A binder for this site had to meet basic, acidic, small polar and hydrophobic side chains on one stretch of protein surface. Covering a polar group costs it its water, so each contact posed a choice between supplying a polar partner and offering nonpolar packing. The target was a helix-turn-helix transcriptional regulator from Gammaproteobacteria, and the binder a 64-residue miniprotein. All structures and binding effects here were computed, and none were measured.

Target sequence: MEFGDVLKGYRKSKDVTQQHIVDMLAKHKEFESLSTVSYHRWESGKNLPSVKKQAKILLLLGCNNDLFDMAKNCQRSVKFLEATLARRWDVNRFGYDYCYDTTNSEGVVYEIIQDYESLPSESLDLQQRYYANKEKCIKVNPDIVIQASSHNHMIIAKSKGRILGQMWLHVLKAGELLEMFDRMEYDKVQTLASLGILEDENIVYLSSFHSTRKDVFLSFYKSWIEEMRKLETIPRYIYFRSHSAPCNSLIESQFSPILITRGGTECPRVKHVNSEFEWLGYLMPSHLFILSYGGVVKFYNEVIQEFSVSKCCPS

Starting binder: MTIKEFIKILKELLKKTKNEDGRDYLKILIAIYEENLAEDDDDSDEEIPEYYVQNHLNYLEEYE

Predicted complex (target, then binder):
């Protein structure tokens, strides 16, 4: 279905005018100057906004299925993912910073967990160990995070009883997210208010994303995007912390992340303008991240084929 | 600076870079930024935050 047809269908389903939709979009800075004439041309197909604008419009209107259908066919992130998959598993950095098992055994089992009582103690211990040697990093209390979150999605990847990685996704109000970081010593680079983010706005909090294998990485990435599709209202931003300068460079090139926090000066791993920090805290625009879905599915399918072939006789 | 201007800088750096890992990284970065450009007036003049440019350049120095 064409973008203009999606817009028209949405507007008619709400029984509102084109001006009403323009007024709704104009609340956001990038659409402040949008005219009803320009919007009409989008609906009729006489003109199209960029793919990035289309994705943002669909997210803001809550047209989630159309957003994901568009994103699944999008080729924008293929180069980014190719580079990430090639560079993330640098042997010299692989495994020693993750505290996770690096086995190459073929069988991987995924456990999906949505409440605190179902979390294995080893999963909690790995979270704590990853951050334990970093001064001024406070450990996030998972019980507090899970209780405050309106949506929890945690995945543990195992092979022969060993944890190869885990991904923890939560949906928190912006004010609650900031209260959790007030327990840490960090530099606030800019406020959420300066970005037009109210304290009651939901933010996706990616509190953990660790994997020692590319198939696990792609499974987590794919599941993350698909879980966001299930949300009634997809938050505009994803918050995450990055401890990797090469990953930051690629993320900055692809997702236009907004730096809002940074911390940890004793073992700097990332550089930010004349200063080094252990981590940078970013808000990633959700619509740009979701546009990577087609690339993720592509590489996920290729990796699954790789593992299917490797199931043949070892000799 | 704009995405277009930064791509020009990256291409000039690629001409001067001999290290194969550095060349591969530059080619990737150029391809990603070229992918990010769109045929829309708003996107074609999109600017890169100054700290991105500095971070990219600082990281590239590690390949010299």
């Amino acid at each position: 279905m064409e973008f203009g047809d999606v817009l028209k269908g949405y507007r008619k389903s709400k029984d509102v005018t084109q001006q009403h939709i323009v007024d709704m979009l104009a609340k956001h800075k990038e659409f402040e100057s949008l005219s009803t004439v320009s919007y009409h041309r989008w609906e009729s197909g006489k003109n199209l906004p960029s793919v990035k604008k289309q994705a943002k419009i669909l997210l803001l209107l809550g047209c989630n299925n159309d957003l994901f259908d568009m994103a699944k066919n999008c080729q924008r992130s293929v180069k980014f993912l190719e580079a990430t998959l090639a560079r993330r598993w640098d042997v010299n950095r692989f495994g020693y910073d993750y505290c996770y098992d690096t086995t190459n055994s073929e069988g991987v089992v995924y456990e999906i967990i949505q409440d605190y009582e179902s979390l294995p103690s080893e999963s909690l211990d790995l979270q704590q160990r990853y951050y334990a040697n970093k001064e001024k990093c406070i450990k996030v209390n998972p019980d507090i995070v899970i209780q405050a979150s309106s949506h929890n999605h945690m995945i543990i990847a195992k092979s022969k009883g060993r944890i190869l990685g885990q991904m923890w996704l939560h949906v928190l109000k912006a004010g609650e997210l900031l209260e959790m970081f007030d327990r840490m010593e960090y530099d606030k680079v800019q406020t959420l208010a300066s970005l037009g983010i109210l304290e009651d706005e939901n933010i996706v909090y990616l509190s953990s994303f660790h994997s020692t294998r590319k198939d696990v990485f792609l499974s987590f990435y794919k599941s993350w995007i698909e879980e966001m599709r299930k949300l009634e209202t997809i938050p505009r931003y994803i918050y995450f912390r990055s401890h990797s300068a090469p990953c930051n460079s690629l993320i900055e090139s692809q997702f236009s992340p907004i730096l809002i926090t940074r911390g940890g000066t004793e073992c700097p791993r990332v550089k930010h303008v004349n200063s080094e920090f252990e981590w940078l805290g970013y808000l990633m625009p959700s619509h740009l991240f979701i546009l990577s879905y087609g690339g993720v599915v592509k590489f996920y399918n290729e990796v699954i084929q790789e593992f299917s072939v490797s199931k043949c006789c070892p000799s | 600076m704009t995405i277009k201007e930064f791509i020009k800088i990256l291409k000039e750096l690629l001409k001067k870079t001999k290290n194969e890992d550095g060349r591969d990284y530059l080619k990737i970065l150029i391809a990603i930024y070229e992918e990010n450009l769109a045929e829309d007036d708003d996107d074609s003049d999109e600017e890169i935050p100054e700290y991105y440019v500095q971070n990219h350049l600082n990281y590239l120095e590690e390949y010299e």

The binder faced the target with its second and third helices and the acidic loop between them. Each mutant was compared with the parent sequence, the best design up to that point. Mutated residues always belonged to the binder, and their contact partners to the target.

## Mutant 1

Y25F/Y52F/N58D removed two hydroxyls and added an acid. Tyr25, in helix 2, had packed against the target's Arg87 and Ser249, hydrogen bonding to the serine. In helix 3, Tyr52 had rested on Glu252, Ser256 and Pro257, bonding to the proline's backbone, and Asn58 had touched Lys271.

With these mutations, predicted affinity rose, and the mutant became the parent sequence. Both phenylalanines gave up the hydrogen bonds but kept their packing, and Phe25 also reached Pro246 and Leu250. Asp58 only grazed Lys271. A better nonpolar fit at position 25 was a plausible cause, though no mutation was tested alone.

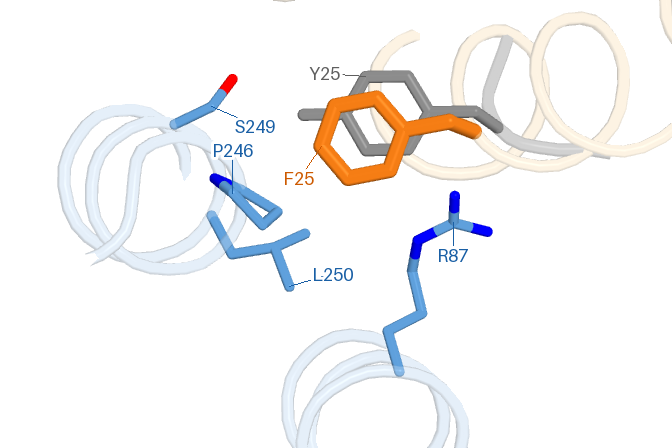
Y25F beside target Arg87, Pro246, Ser249 and Leu250, with the old side chain gray, the new one orange and target residues blue. Each close-up shows one of several predicted models, with close polar atoms joined by dashes; some don't hold up in repeat predictions, and the text doesn't count them.

## Mutant 2

E35Q/Y63F altered Glu35, which lay against the target's Arg76 from helix 2, and Tyr63, which hydrogen bonded to Arg87 from the end of helix 3.

Modelled binding improved, and both mutations were carried forward. Gln35 stayed against Arg76 and bonded to its backbone, while Phe63 had no lasting contact. Unlike a carboxylate, an amide can donate a hydrogen bond, which may have helped.

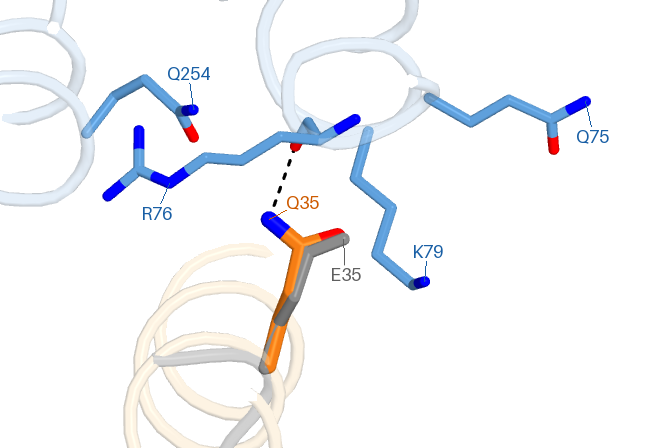
E35Q with target Gln75, Arg76, Lys79 and Gln254.

## Mutant 3

Y33K/Y51W/F52L changed three aromatics. Tyr33, in helix 2, had touched the target's Ser253. In helix 3, Tyr51 had lain on Leu259 and Leu280, and Phe52 on Glu252, Ser256 and Pro257.

Predicted affinity decreased sharply, so the parent sequence stood. Lys33 bonded to the Ser253 backbone, Trp51 met Leu259 and His272, and Leu52 reached only Glu252. The binder's Gln35 and Asn36 also lost their hydrogen bonds to Arg76, although Gln35 found other backbone partners. The cost may have been spread over both helices.

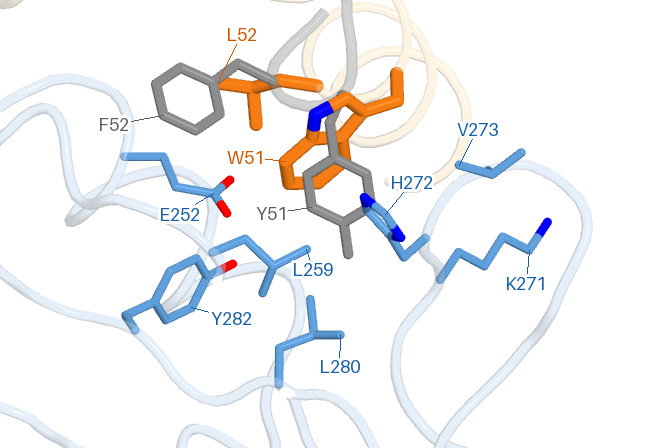
Y51W and F52L near target Glu252, Leu259, His272 and Leu280.

## Mutant 4

D58N/F63W changed two peripheral residues of helix 3. Asp58 had just brushed the target's Val273, and Phe63 had no stable partner.

This mutant was expected to bind more weakly than the parent sequence and was dropped. Asn58 regained contact with Lys271, while Trp63 found no steady contact. The contacts did not explain the loss, though removing a negative charge near a lysine might have contributed.

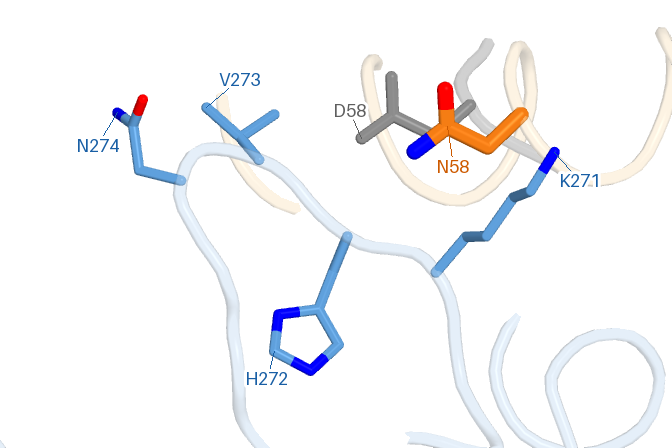
D58N with target Lys271, His272, Val273 and Asn274.

## Mutant 5

A31F/Y51E added a ring to helix 2, where Ala31 touched the target's Lys79, and removed one from helix 3, where Tyr51 touched Leu259 and Leu280.

Against the parent sequence, the pair raised computed affinity and was retained. Phe31 packed on Lys79, and Glu51 kept only Leu259. The binder's Phe52 left Ser256 and gained Leu259 and Tyr282, while its Ile32 reached Gln254. A ring can cover more of a lysine's hydrocarbon stem than a methyl group can, and losing Tyr51 may have made room for Phe52. Either could have mattered.

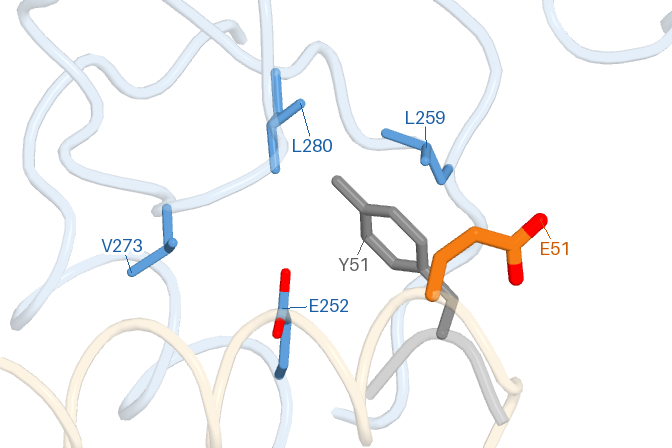
Y51E near target Glu252, Leu259, Val273 and Leu280.

## Mutant 6

F52S/N55L changed neighbors on helix 3. Phe52 had packed against the target's Glu252, Pro257, Leu259 and Tyr282. Asn55 had touched His272 and hydrogen bonded to Glu252.

With this pair, predicted affinity held about steady, and the parent sequence was kept. Ser52 now bonded to Glu252, while Leu55 packed on Asn248, Ser249 and Glu252. The positions appeared to have traded polar and nonpolar roles, perhaps offsetting the lost ring.

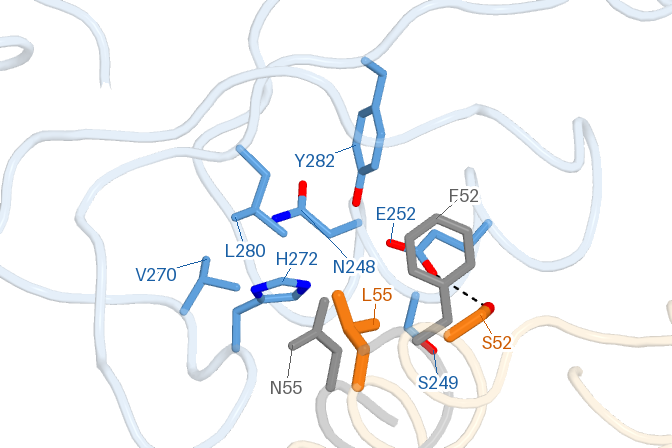
N55L and F52S near target Asn248, Ser249, Glu252 and Tyr282.

## Mutant 7

I48V/F52A shortened Ile48, a loop residue without steady target contact, and Phe52, which spanned the target's Glu252, Pro257, Leu259 and Tyr282.

Modelled binding worsened greatly, and the pair was discarded. Val48 remained uninvolved, and Ala52 touched only Glu252. Packing lost without compensation was a likely cause, although an effect of Val48 on the loop could not be excluded.

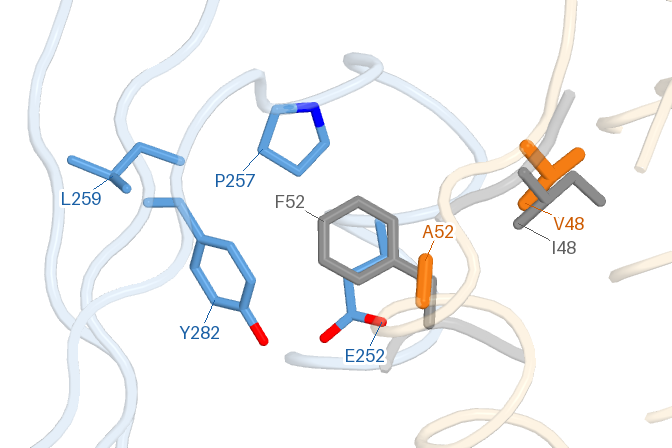
F52A and I48V, shown with target Glu252, Pro257, Leu259 and Tyr282.

## Mutant 8

F25W/E39D acted on both ends of helix 2. Phe25 had sat among the target's Arg87, Pro246, Ser249 and Leu250, and Glu39 had formed a salt bridge with Arg76.

Predicted affinity decreased relative to the parent sequence, which was kept. Trp25 lost Ser249. Asp39 preserved the salt bridge and added contacts with Ser50 and Lys52, while the binder's Tyr59 and Phe63 reached Arg87. The larger indole may have fitted less well, but the contacts gave no clear explanation.

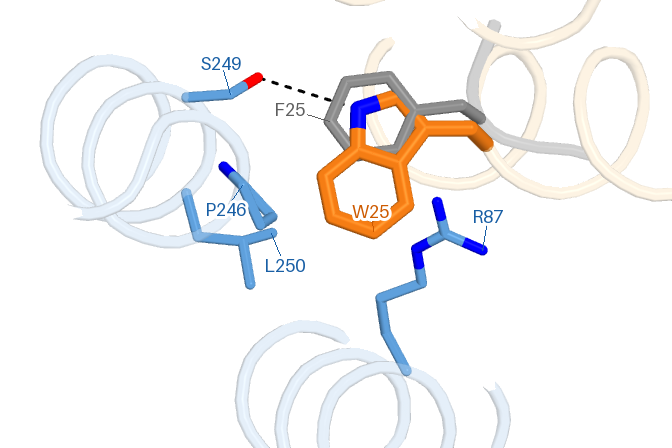
F25W with target Arg87, Pro246, Ser249 and Leu250.

## Mutant 9

F25E/E39Q/Y59F replaced the ring beside the target's Pro246 and Leu250, neutralized the acid paired with Arg76, and removed the hydroxyl of Tyr59, which lay on Ala245 and Pro246 from helix 3.

The mutant was expected to bind far more weakly and was set aside. Glu25 formed a salt bridge with Arg87 but lost the ring's packing. Gln39 hydrogen bonded to Arg76, and Phe59 added Phe94 and Ser249. The new ion pair probably could not repay the loss of both nonpolar cover and the old salt bridge.

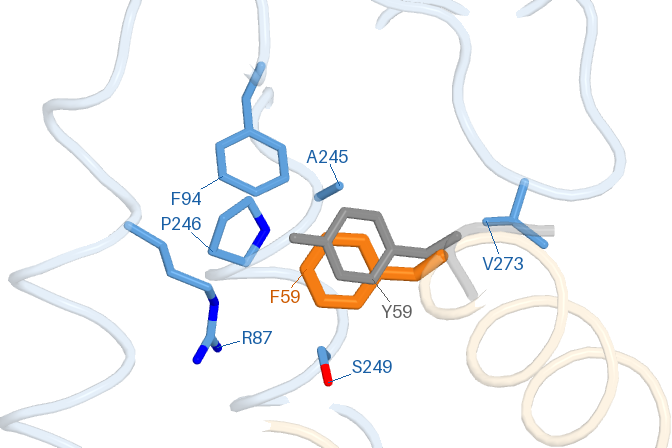
Y59F near target Phe94, Ala245, Pro246 and Ser249.

## Mutant 10

D41S/H56I replaced Asp41, a loop residue salt bridged to the target's Lys53, and His56, which packed against and hydrogen bonded to Ser249 from helix 3.

These mutations lowered computed affinity steeply from the parent sequence's baseline and were not kept. Ser41 had no steady partner, Ile56 hardly reached Ser249, and the binder shifted on the target. Either polar interaction, or both, may have held it in register.

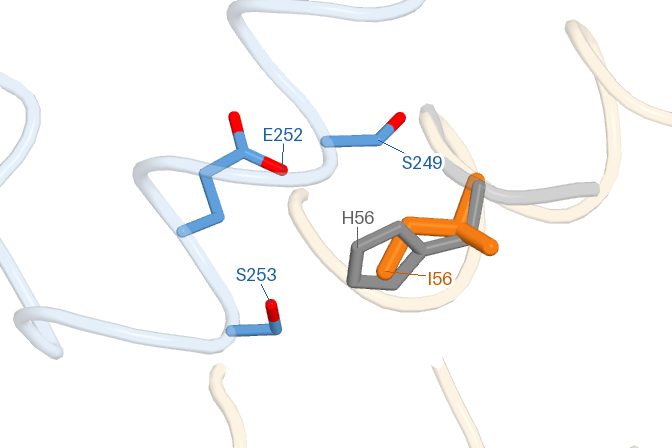
H56I with target Ser249, Glu252 and Ser253.

## Mutant 11

F52W/Y59Q enlarged the ring lying against the target's Glu252, Pro257, Leu259 and Tyr282, and removed the one on Ala245 and Pro246.

With both in place, predicted affinity fell a long way, leaving the parent sequence unchanged. Trp52 exchanged Leu259 and Tyr282 for Ser256, and Gln59 kept only Pro246. The binder's Phe25 also lost Pro246 and Leu250, suggesting that packing on this patch depended on how helix 3 sat.

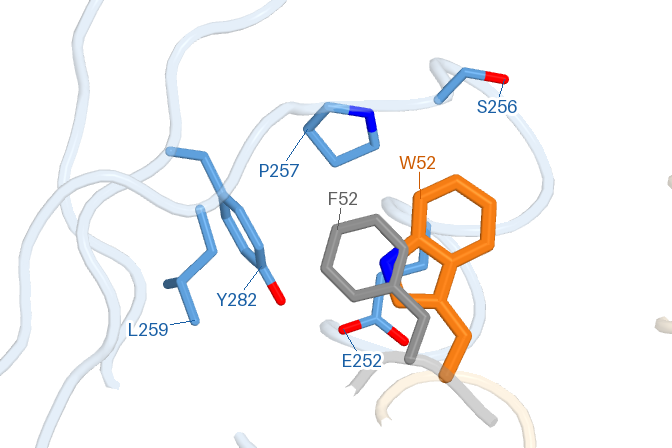
F52W with target Glu252, Ser256, Pro257, Leu259 and Tyr282.

## Mutant 12

F52I/E61A put a branched side chain in place of the ring at the target's Glu252, Pro257, Leu259 and Tyr282. It also trimmed Glu61, a helix 3 residue with no lasting target contact.

Modelled binding stayed roughly level, and the parent sequence remained. Ile52 touched only Glu252, and Ala61 had no steady partner. Leu52 and Ala52 had made the same contact in mutants predicted to be far weaker, so lost ring contacts alone could not explain those results. Accompanying mutations or side-chain shape presumably mattered.

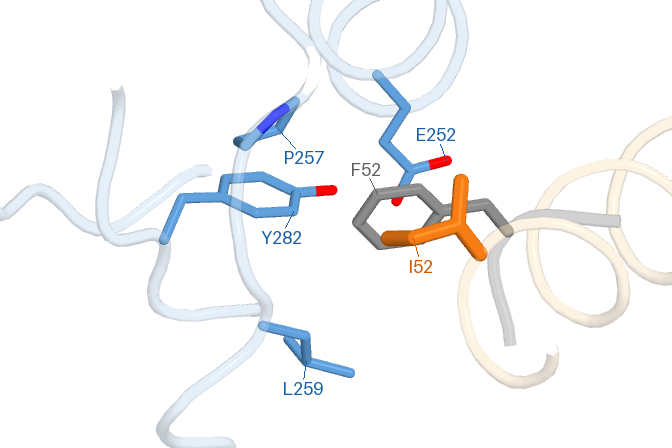
F52I with target Glu252, Pro257, Leu259 and Tyr282.

## Mutant 13

Y33I/Q35Y/N55R involved both helices. Tyr33 had touched the target's Ser253, Gln35 had bonded to the Arg76 backbone, and Asn55 had bonded to Glu252 beside His272.

Predicted affinity decreased drastically, and the mutant was abandoned. No reliable binding arrangement emerged, so new contacts could not be assigned. Bulkier residues at 35 and 55 might have disrupted the hydrogen bonds there.

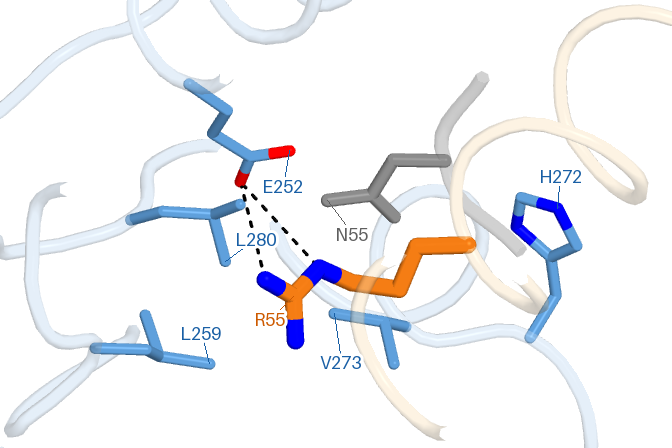
N55R near target Glu252, Leu259 and His272.

## Mutant 14

I28R/L29M/E62S changed Ile28, packed from helix 2 against the target's Lys79 and Ala83. Its neighbor Leu29 had only skimmed Ser249 and Ser253, and Glu62, in helix 3, had skimmed Lys271.

This mutant was expected to bind much more weakly than the parent sequence and was dropped. Its placement on the target was too uncertain to interpret. An arginine in a nonpolar contact near the target's Lys79 and Arg87 was a reasonable but unproven suspect.

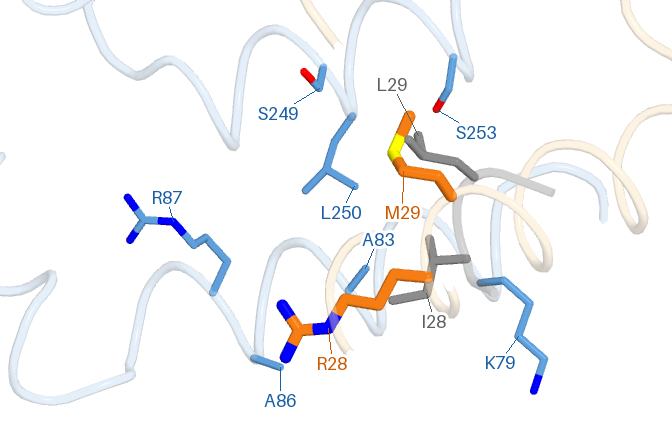
I28R and L29M near target Lys79, Ala83, Arg87, Ser249 and Ser253.

## What the predictions favored

The best design was mutant 5, carrying Y25F/A31F/E35Q/Y51E/Y52F/N58D/Y63F. It had a confidently modelled interface and was predicted to bind far better than the starting binder.

Final binder: MTIKEFIKILKELLKKTKNEDGRDFLKILIFIYEQNLAEDDDDSDEEIPEEFVQNHLDYLEEFE

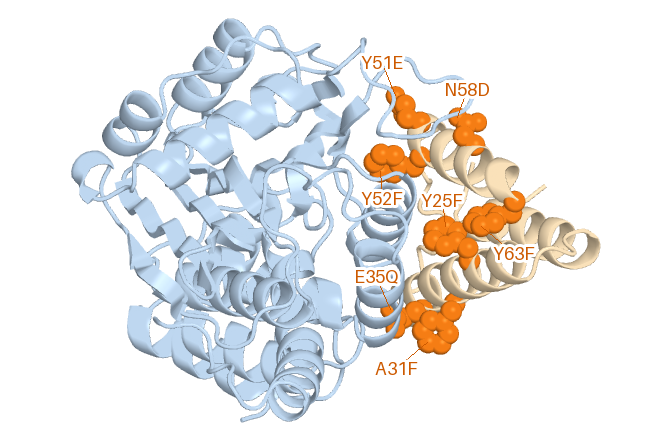
The final complex, with the target pale blue, the binder pale orange and side chains that differ from the start as orange spheres.

Because mutations came in groups, preferences at single positions remained inferences. The predictions favored nonpolar packing from helix 2, with the binder's Phe25 on the target's Pro246 and Leu250, Ile28 and Phe31 along Lys79, and Ile32 on Phe80. From helix 3, they favored a ring at 59 over Ala245 and Pro246. Phenylalanine suited position 52, although isoleucine with E61A, or serine with N55L, did about as well. Position 51 did not need a ring.

The favored polar residues had specific target partners. The binder's Gln35, Asn36 and Glu39 engaged Arg76, and its loop residues Asp40 and Asp41 paired with Lys52 and Lys53. Its Asn55 bonded to Glu252, and its His56 to Ser249.

The predictions disfavored combinations that placed tryptophan at 25, 51, 52 or 63, a charge at 25 or 28, or alanine at 52. They also disfavored those that replaced Tyr33 or removed the polar contacts at 41 and 56 together.